Biochemist: What is the target, and where does the binder sit?

The target sequence is: MNNNHDTRQAVIDALKKTGTPMDAYQVAKATGVSPIQAVRTLTKLTAKGLVRTDGPLGDDNDLSAQFSLVPEPKEGSVG

The starting minibinder, 72 residues long, is: SEEEDLRRFREFLDRLGKAKEPVRFVKENLPFVKRVVLKFAMKATEEDEPRYGPAFMILMKALRDIKAEAAQ

Structural biologist: It is an HTH iclR-type domain-containing protein from Burkholderiaceae. Its site includes a helical surface bearing Tyr25, Pro35, Ile36, Val39 and Arg40, and an aspartate-rich loop from Gly58 to Ser64. All structures and effects here are predictions, with no binding measurements behind them.

Biochemist: What does A41W do in the binder's second helix?

Structural biologist: Predicted affinity decreases sharply. Ala41 rests against target Val39 and makes a backbone hydrogen bond to target Arg40. Tryptophan keeps only the Val39 contact, and binder Met42 loses its packing on target Arg40, Thr43 and Lys44. Despite new polar contacts elsewhere, the ring seems too bulky here.

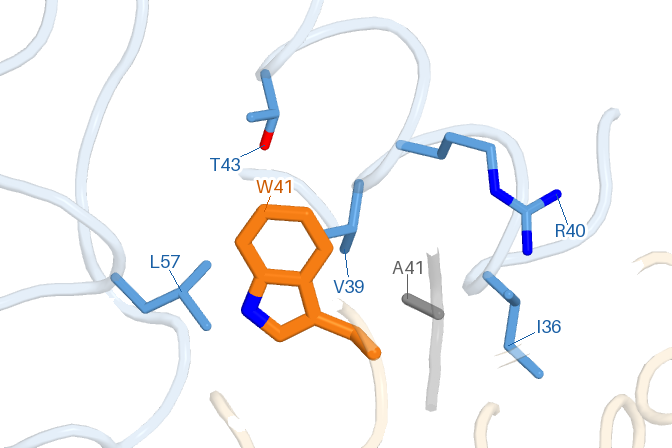
A41W, with the old side chain gray, the new one orange, and target residues including Val39, Arg40 and Thr43 blue. These views use one predicted model apiece and draw its polar contacts as dashes; the text goes by what most predictions agree on, which may be fewer bonds.

Biochemist: And K34Q, earlier in that helix?

Structural biologist: Computed binding is about the same, so the parent sequence stays. Lys34 lies against target Asp60 and Asn61, whereas glutamine only grazes Asn61 and Asp62. That packing apparently contributes little in the starting design.

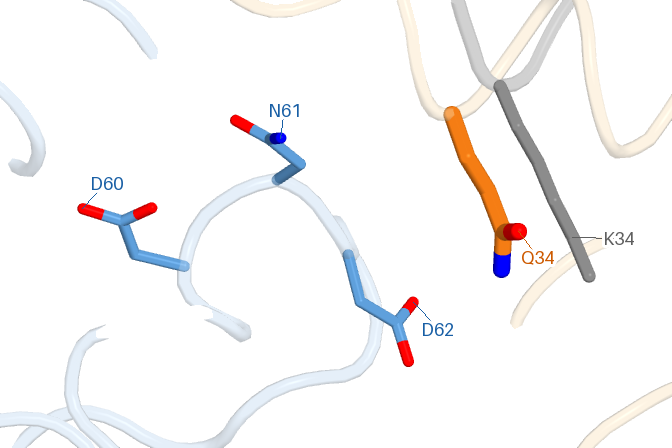
K34Q beside target Asp60, Asn61 and Asp62.

Biochemist: What about F56N, in the third helix?

Structural biologist: Computed binding goes down steeply. Phe56 covers target Pro35, Ile36, Val39 and Leu63, and the variant cannot be placed reliably on the target. A small polar amide is probably a poor partner for that hydrophobic patch.

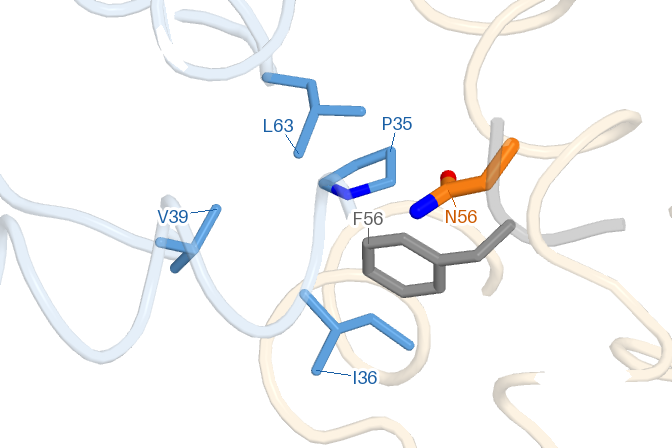
F56N with target Pro35, Ile36, Val39 and Leu63.

Biochemist: How does M57E fare, next door?

Structural biologist: Predicted affinity increases, and this variant becomes the parent sequence. Glutamate keeps methionine's contacts with target Tyr25 and Pro35 and adds a salt bridge to target Lys29. The charge pair may explain the gain, though binder Leu38 also picks up target Asn61.

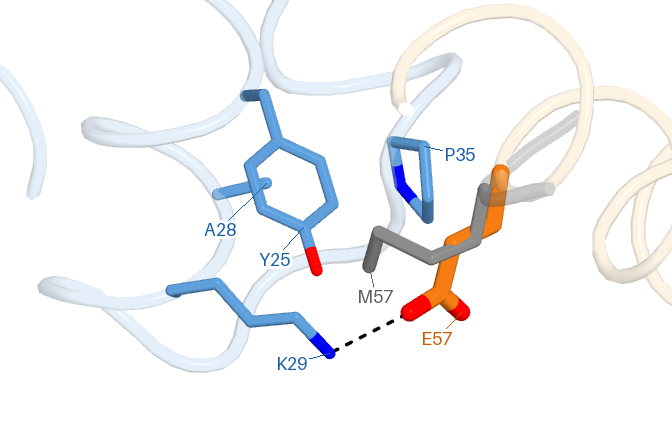
M57E near target Tyr25, Lys29 and Pro35.

Biochemist: And M60L, a turn further along?

Structural biologist: Computed binding goes up, so the mutation is carried forward. In the parent sequence, Met60 touches target Ala24, Tyr25, Pro35 and Val39. Leucine holds all of these and reaches target Leu63 too, suggesting that its branched shape fits this nonpolar surface better.

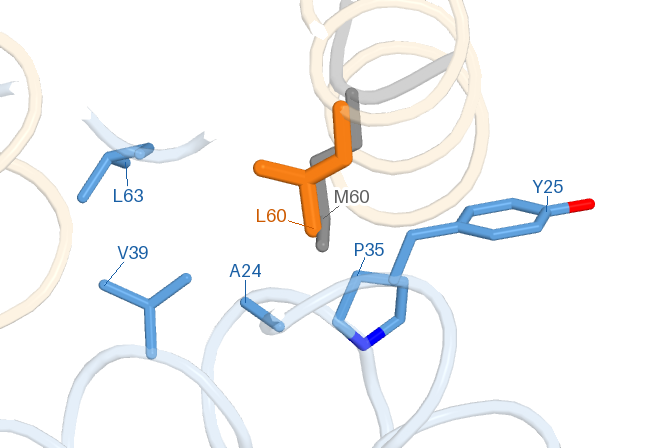
M60L among target Ala24, Tyr25, Pro35, Val39 and Leu63.

Biochemist: What happens with F56D?

Structural biologist: There is a large decrease in predicted affinity. The ring that lies on target Pro35, Ile36 and Val39 is gone, and no dependable binding arrangement emerges. Burying a carboxylate there would likely cost hydration with little in return.

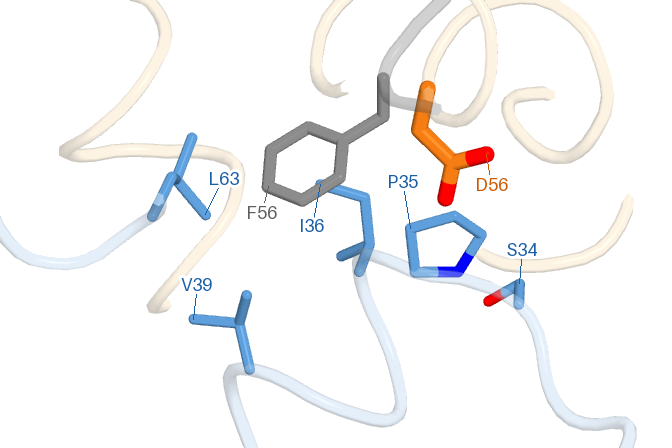
F56D with target Pro35, Ile36 and Val39.

Biochemist: What about E57Y and L63F together, both in the third helix?

Structural biologist: Predicted affinity increases, and both enter the parent sequence. Tyr57 trades the salt bridge with target Lys29 for packing against it, while retaining target Tyr25 and Pro35. The binder's Leu63 only brushes target Leu63 and Ser64, but phenylalanine settles against target Asp62 and Leu63. Broader aromatic surfaces plausibly help, though this variant cannot apportion the credit.

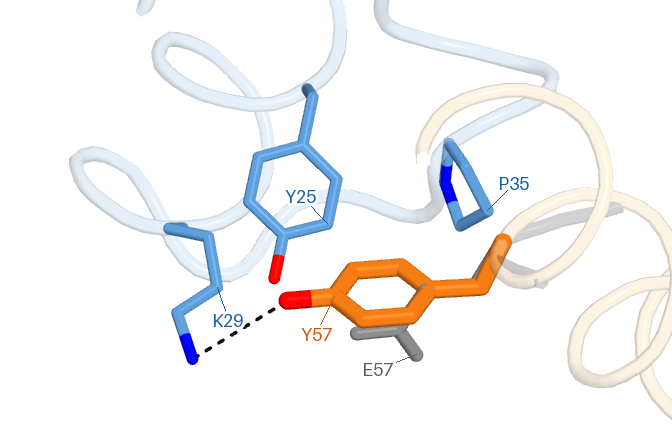
E57Y beside target Tyr25, Lys29 and Pro35.

Biochemist: How does F63I compare?

Structural biologist: Computed binding goes down. Isoleucine touches target Leu63 and Ser64 but gives up Asp62, and binder Lys34 loses its backbone hydrogen bonds with target Asn61. The phenyl ring may help seat the target's loop against the binder.

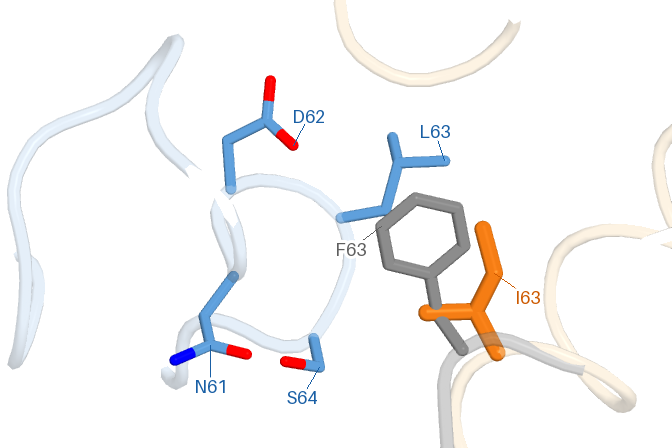
F63I with target Asn61, Asp62, Leu63 and Ser64.

Biochemist: And F63I combined with L38Y, in the second helix?

Structural biologist: Predicted affinity decreases greatly. Leu38 contacts target Thr43 and Asn61; tyrosine instead meets target Val39 and Leu63 and hydrogen bonds to the Asp62 backbone. Ile63 shifts its contacts as before, and binder Lys34 again loses its hydrogen bonds. The drop exceeds that of F63I alone, so tyrosine seems to add a cost despite its new contacts.

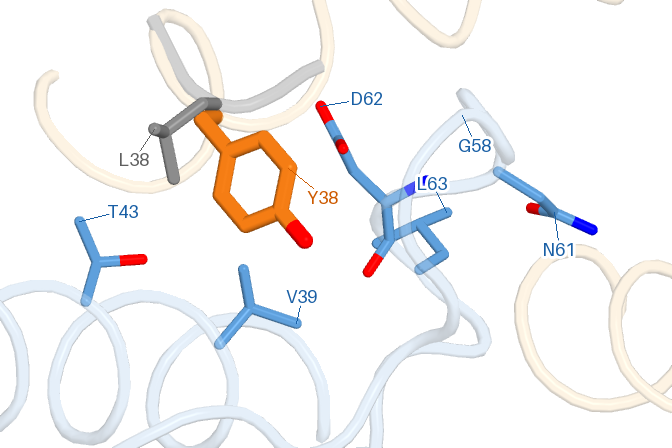
L38Y among target Val39, Thr43, Asn61, Asp62 and Leu63.

Biochemist: What do R35E and R64E do, one in each of those helices?

Structural biologist: Computed binding goes down a long way. Arg35 only skims the target loop, and Glu35 makes no lasting contact. Arg64 forms a salt bridge with target Asp23, whereas Glu64 puts a negative charge beside it. Binder Lys34 also loses loop contacts. Repulsion is a likely cause, but neither mutation is tested alone.

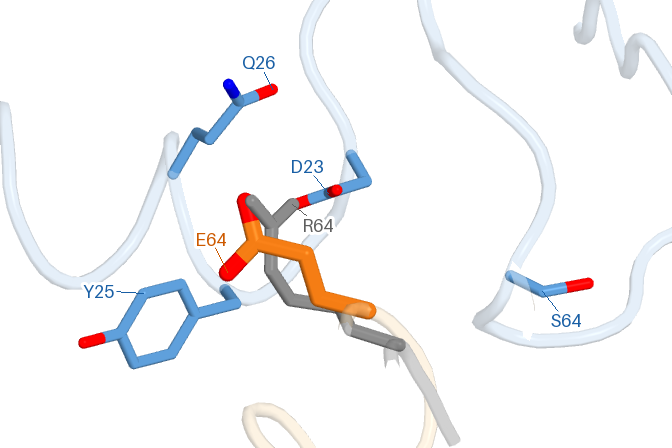
R64E near target Asp23 and Tyr25.

Biochemist: What about F56L with Y57A?

Structural biologist: Predicted affinity is essentially unchanged, and the parent sequence stands. Leu56 keeps target Pro35 and Ile36 but lets go of Val39; Ala57 keeps target Pro35 but loses Tyr25 and Lys29. New contacts, including binder Leu60 with target Val39 and binder Ala44 with target Ile36, may compensate. Position 56 appears to need hydrophobicity more than a ring.

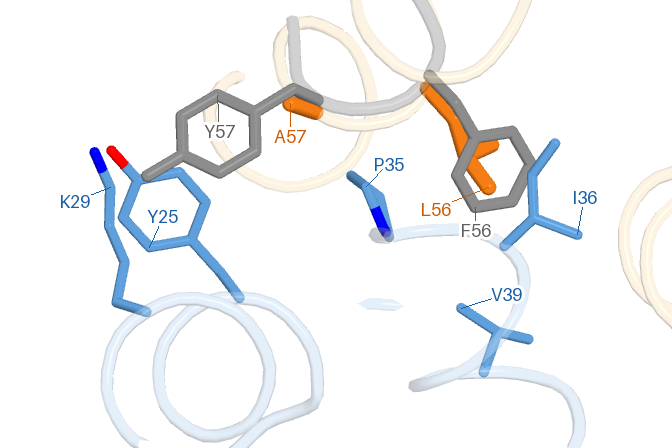
F56L and Y57A with target Tyr25, Lys29, Pro35, Ile36 and Val39.

Biochemist: And F40I in the second helix, with E49K in the third?

Structural biologist: The pair decreases predicted affinity severely. In the parent sequence, both residues lean on target Ile36, and Glu49 hydrogen bonds to target Ser34 and Gln37. The variant's placement is too uncertain for its contacts to show which mutation is responsible.

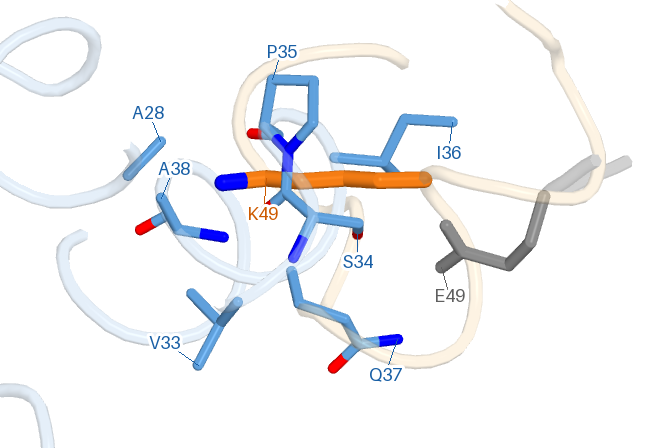
E49K, overlaid on the parent sequence's pose, near target Ser34, Ile36 and Gln37.

Biochemist: What does E49V do?

Structural biologist: Computed binding holds roughly level, and the mutation is not kept. Valine rests on target Gln37 without glutamate's hydrogen bonds, so those bonds look dispensable, perhaps because water can satisfy the same groups.

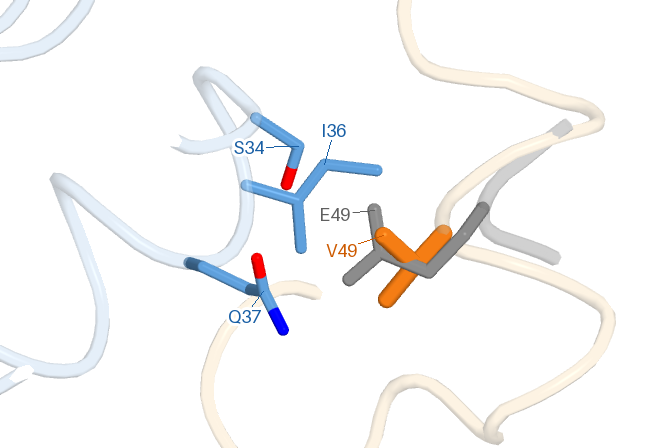
E49V beside target Ser34, Ile36 and Gln37.

Biochemist: How about K67L, near the binder's C-terminus?

Structural biologist: Predicted affinity decreases sharply. Lys67 lies against target Ser64, and with leucine the complex has no trustworthy geometry. A positive charge may suit the nearby acidic loop, but that modest contact does not explain so large an effect.

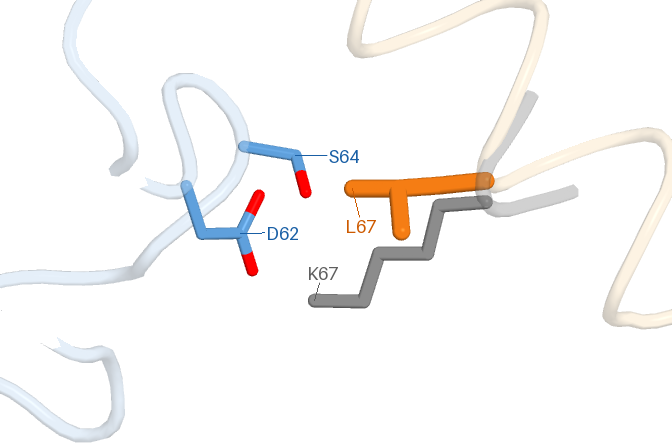
K67L, overlaid on the parent sequence's pose, near target Asp62 and Ser64.

Biochemist: And K34E?

Structural biologist: Here computed binding goes down heavily. In this parent sequence, Lys34 has a salt bridge to target Asp60 and backbone hydrogen bonds with target Asn61. Glutamate loses these and sits near target Asp59 and Asp62, which probably repel it.

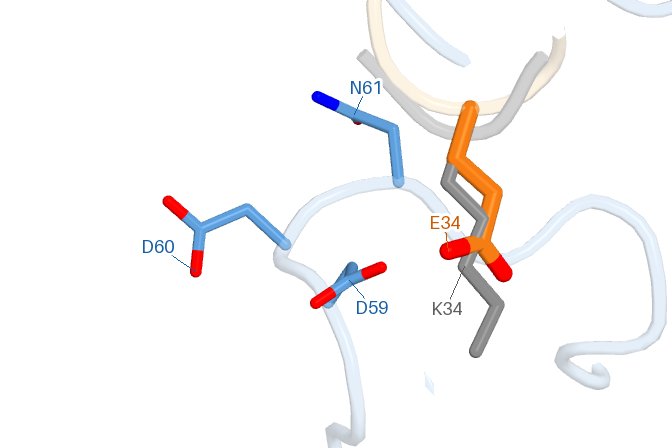
K34E with target Asp59, Asp60 and Asn61.

Biochemist: What does F40I do by itself?

Structural biologist: It brings a large decrease in predicted affinity. Phe40 reaches target Ile36, while the shorter isoleucine finds no stable contact. This mutation could therefore account for the result with E49K, whose own effect remains unknown.

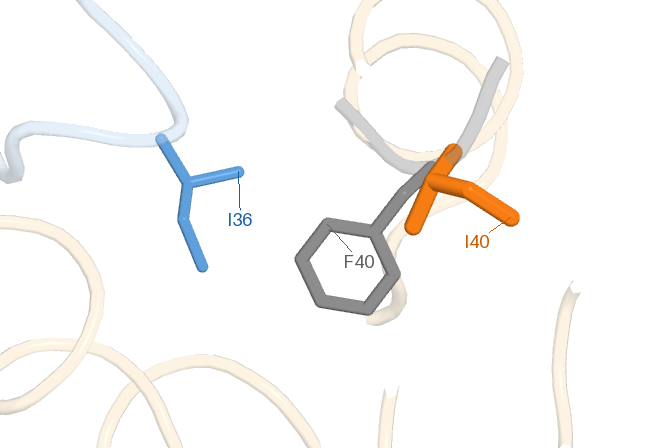
F40I beside target Ile36.

Biochemist: And K34H?

Structural biologist: Computed binding goes down, though less than with glutamate. Histidine only grazes target Asp59, Asn61 and Asp62, without lysine's salt bridge or hydrogen bonds. Being mostly neutral, it presumably escapes repulsion. Neutral glutamine is tolerated in the starting design, perhaps because Lys34 lacks those bonds there.

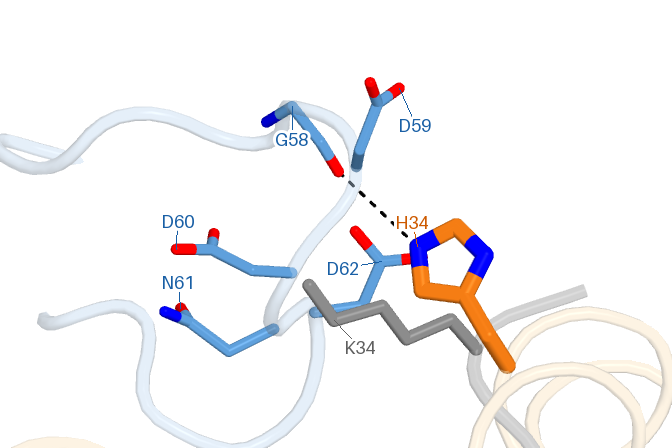
K34H near target Asp59, Asp60, Asn61 and Asp62.

Biochemist: Which design ranks highest overall?

Structural biologist: The one carrying M57Y, M60L and L63F relative to the start. Its predicted affinity is far higher, and its interface is modelled with confidence.

Its sequence is: SEEEDLRRFREFLDRLGKAKEPVRFVKENLPFVKRVVLKFAMKATEEDEPRYGPAFYILLKAFRDIKAEAAQ

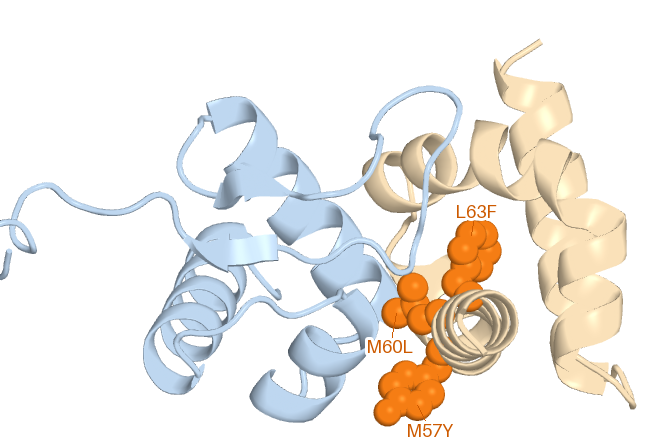
The whole final complex, with the target pale blue, the binder pale orange and side chains that differ from the start as orange spheres.

Biochemist: So what does this target want from a binder?

Structural biologist: The predictions favor a hydrophobic center: binder Phe40 on target Ile36, a nonpolar residue at binder position 56 over target Pro35 and Ile36, binder Leu60 between target Tyr25 and Leu63, and binder Phe63 against the target loop. Around it, they favor positive side chains, with binder Lys34 and Lys67 by that acidic loop and probably binder Arg64 opposite target Asp23.

Binder positions 49 and 57 look more permissive. On the binder, the predictions argue against great bulk in place of Ala41, polar residues at 56, isoleucine at 40 or 63, leucine at 67, probably tyrosine at 38, and negative charges facing the target's aspartates.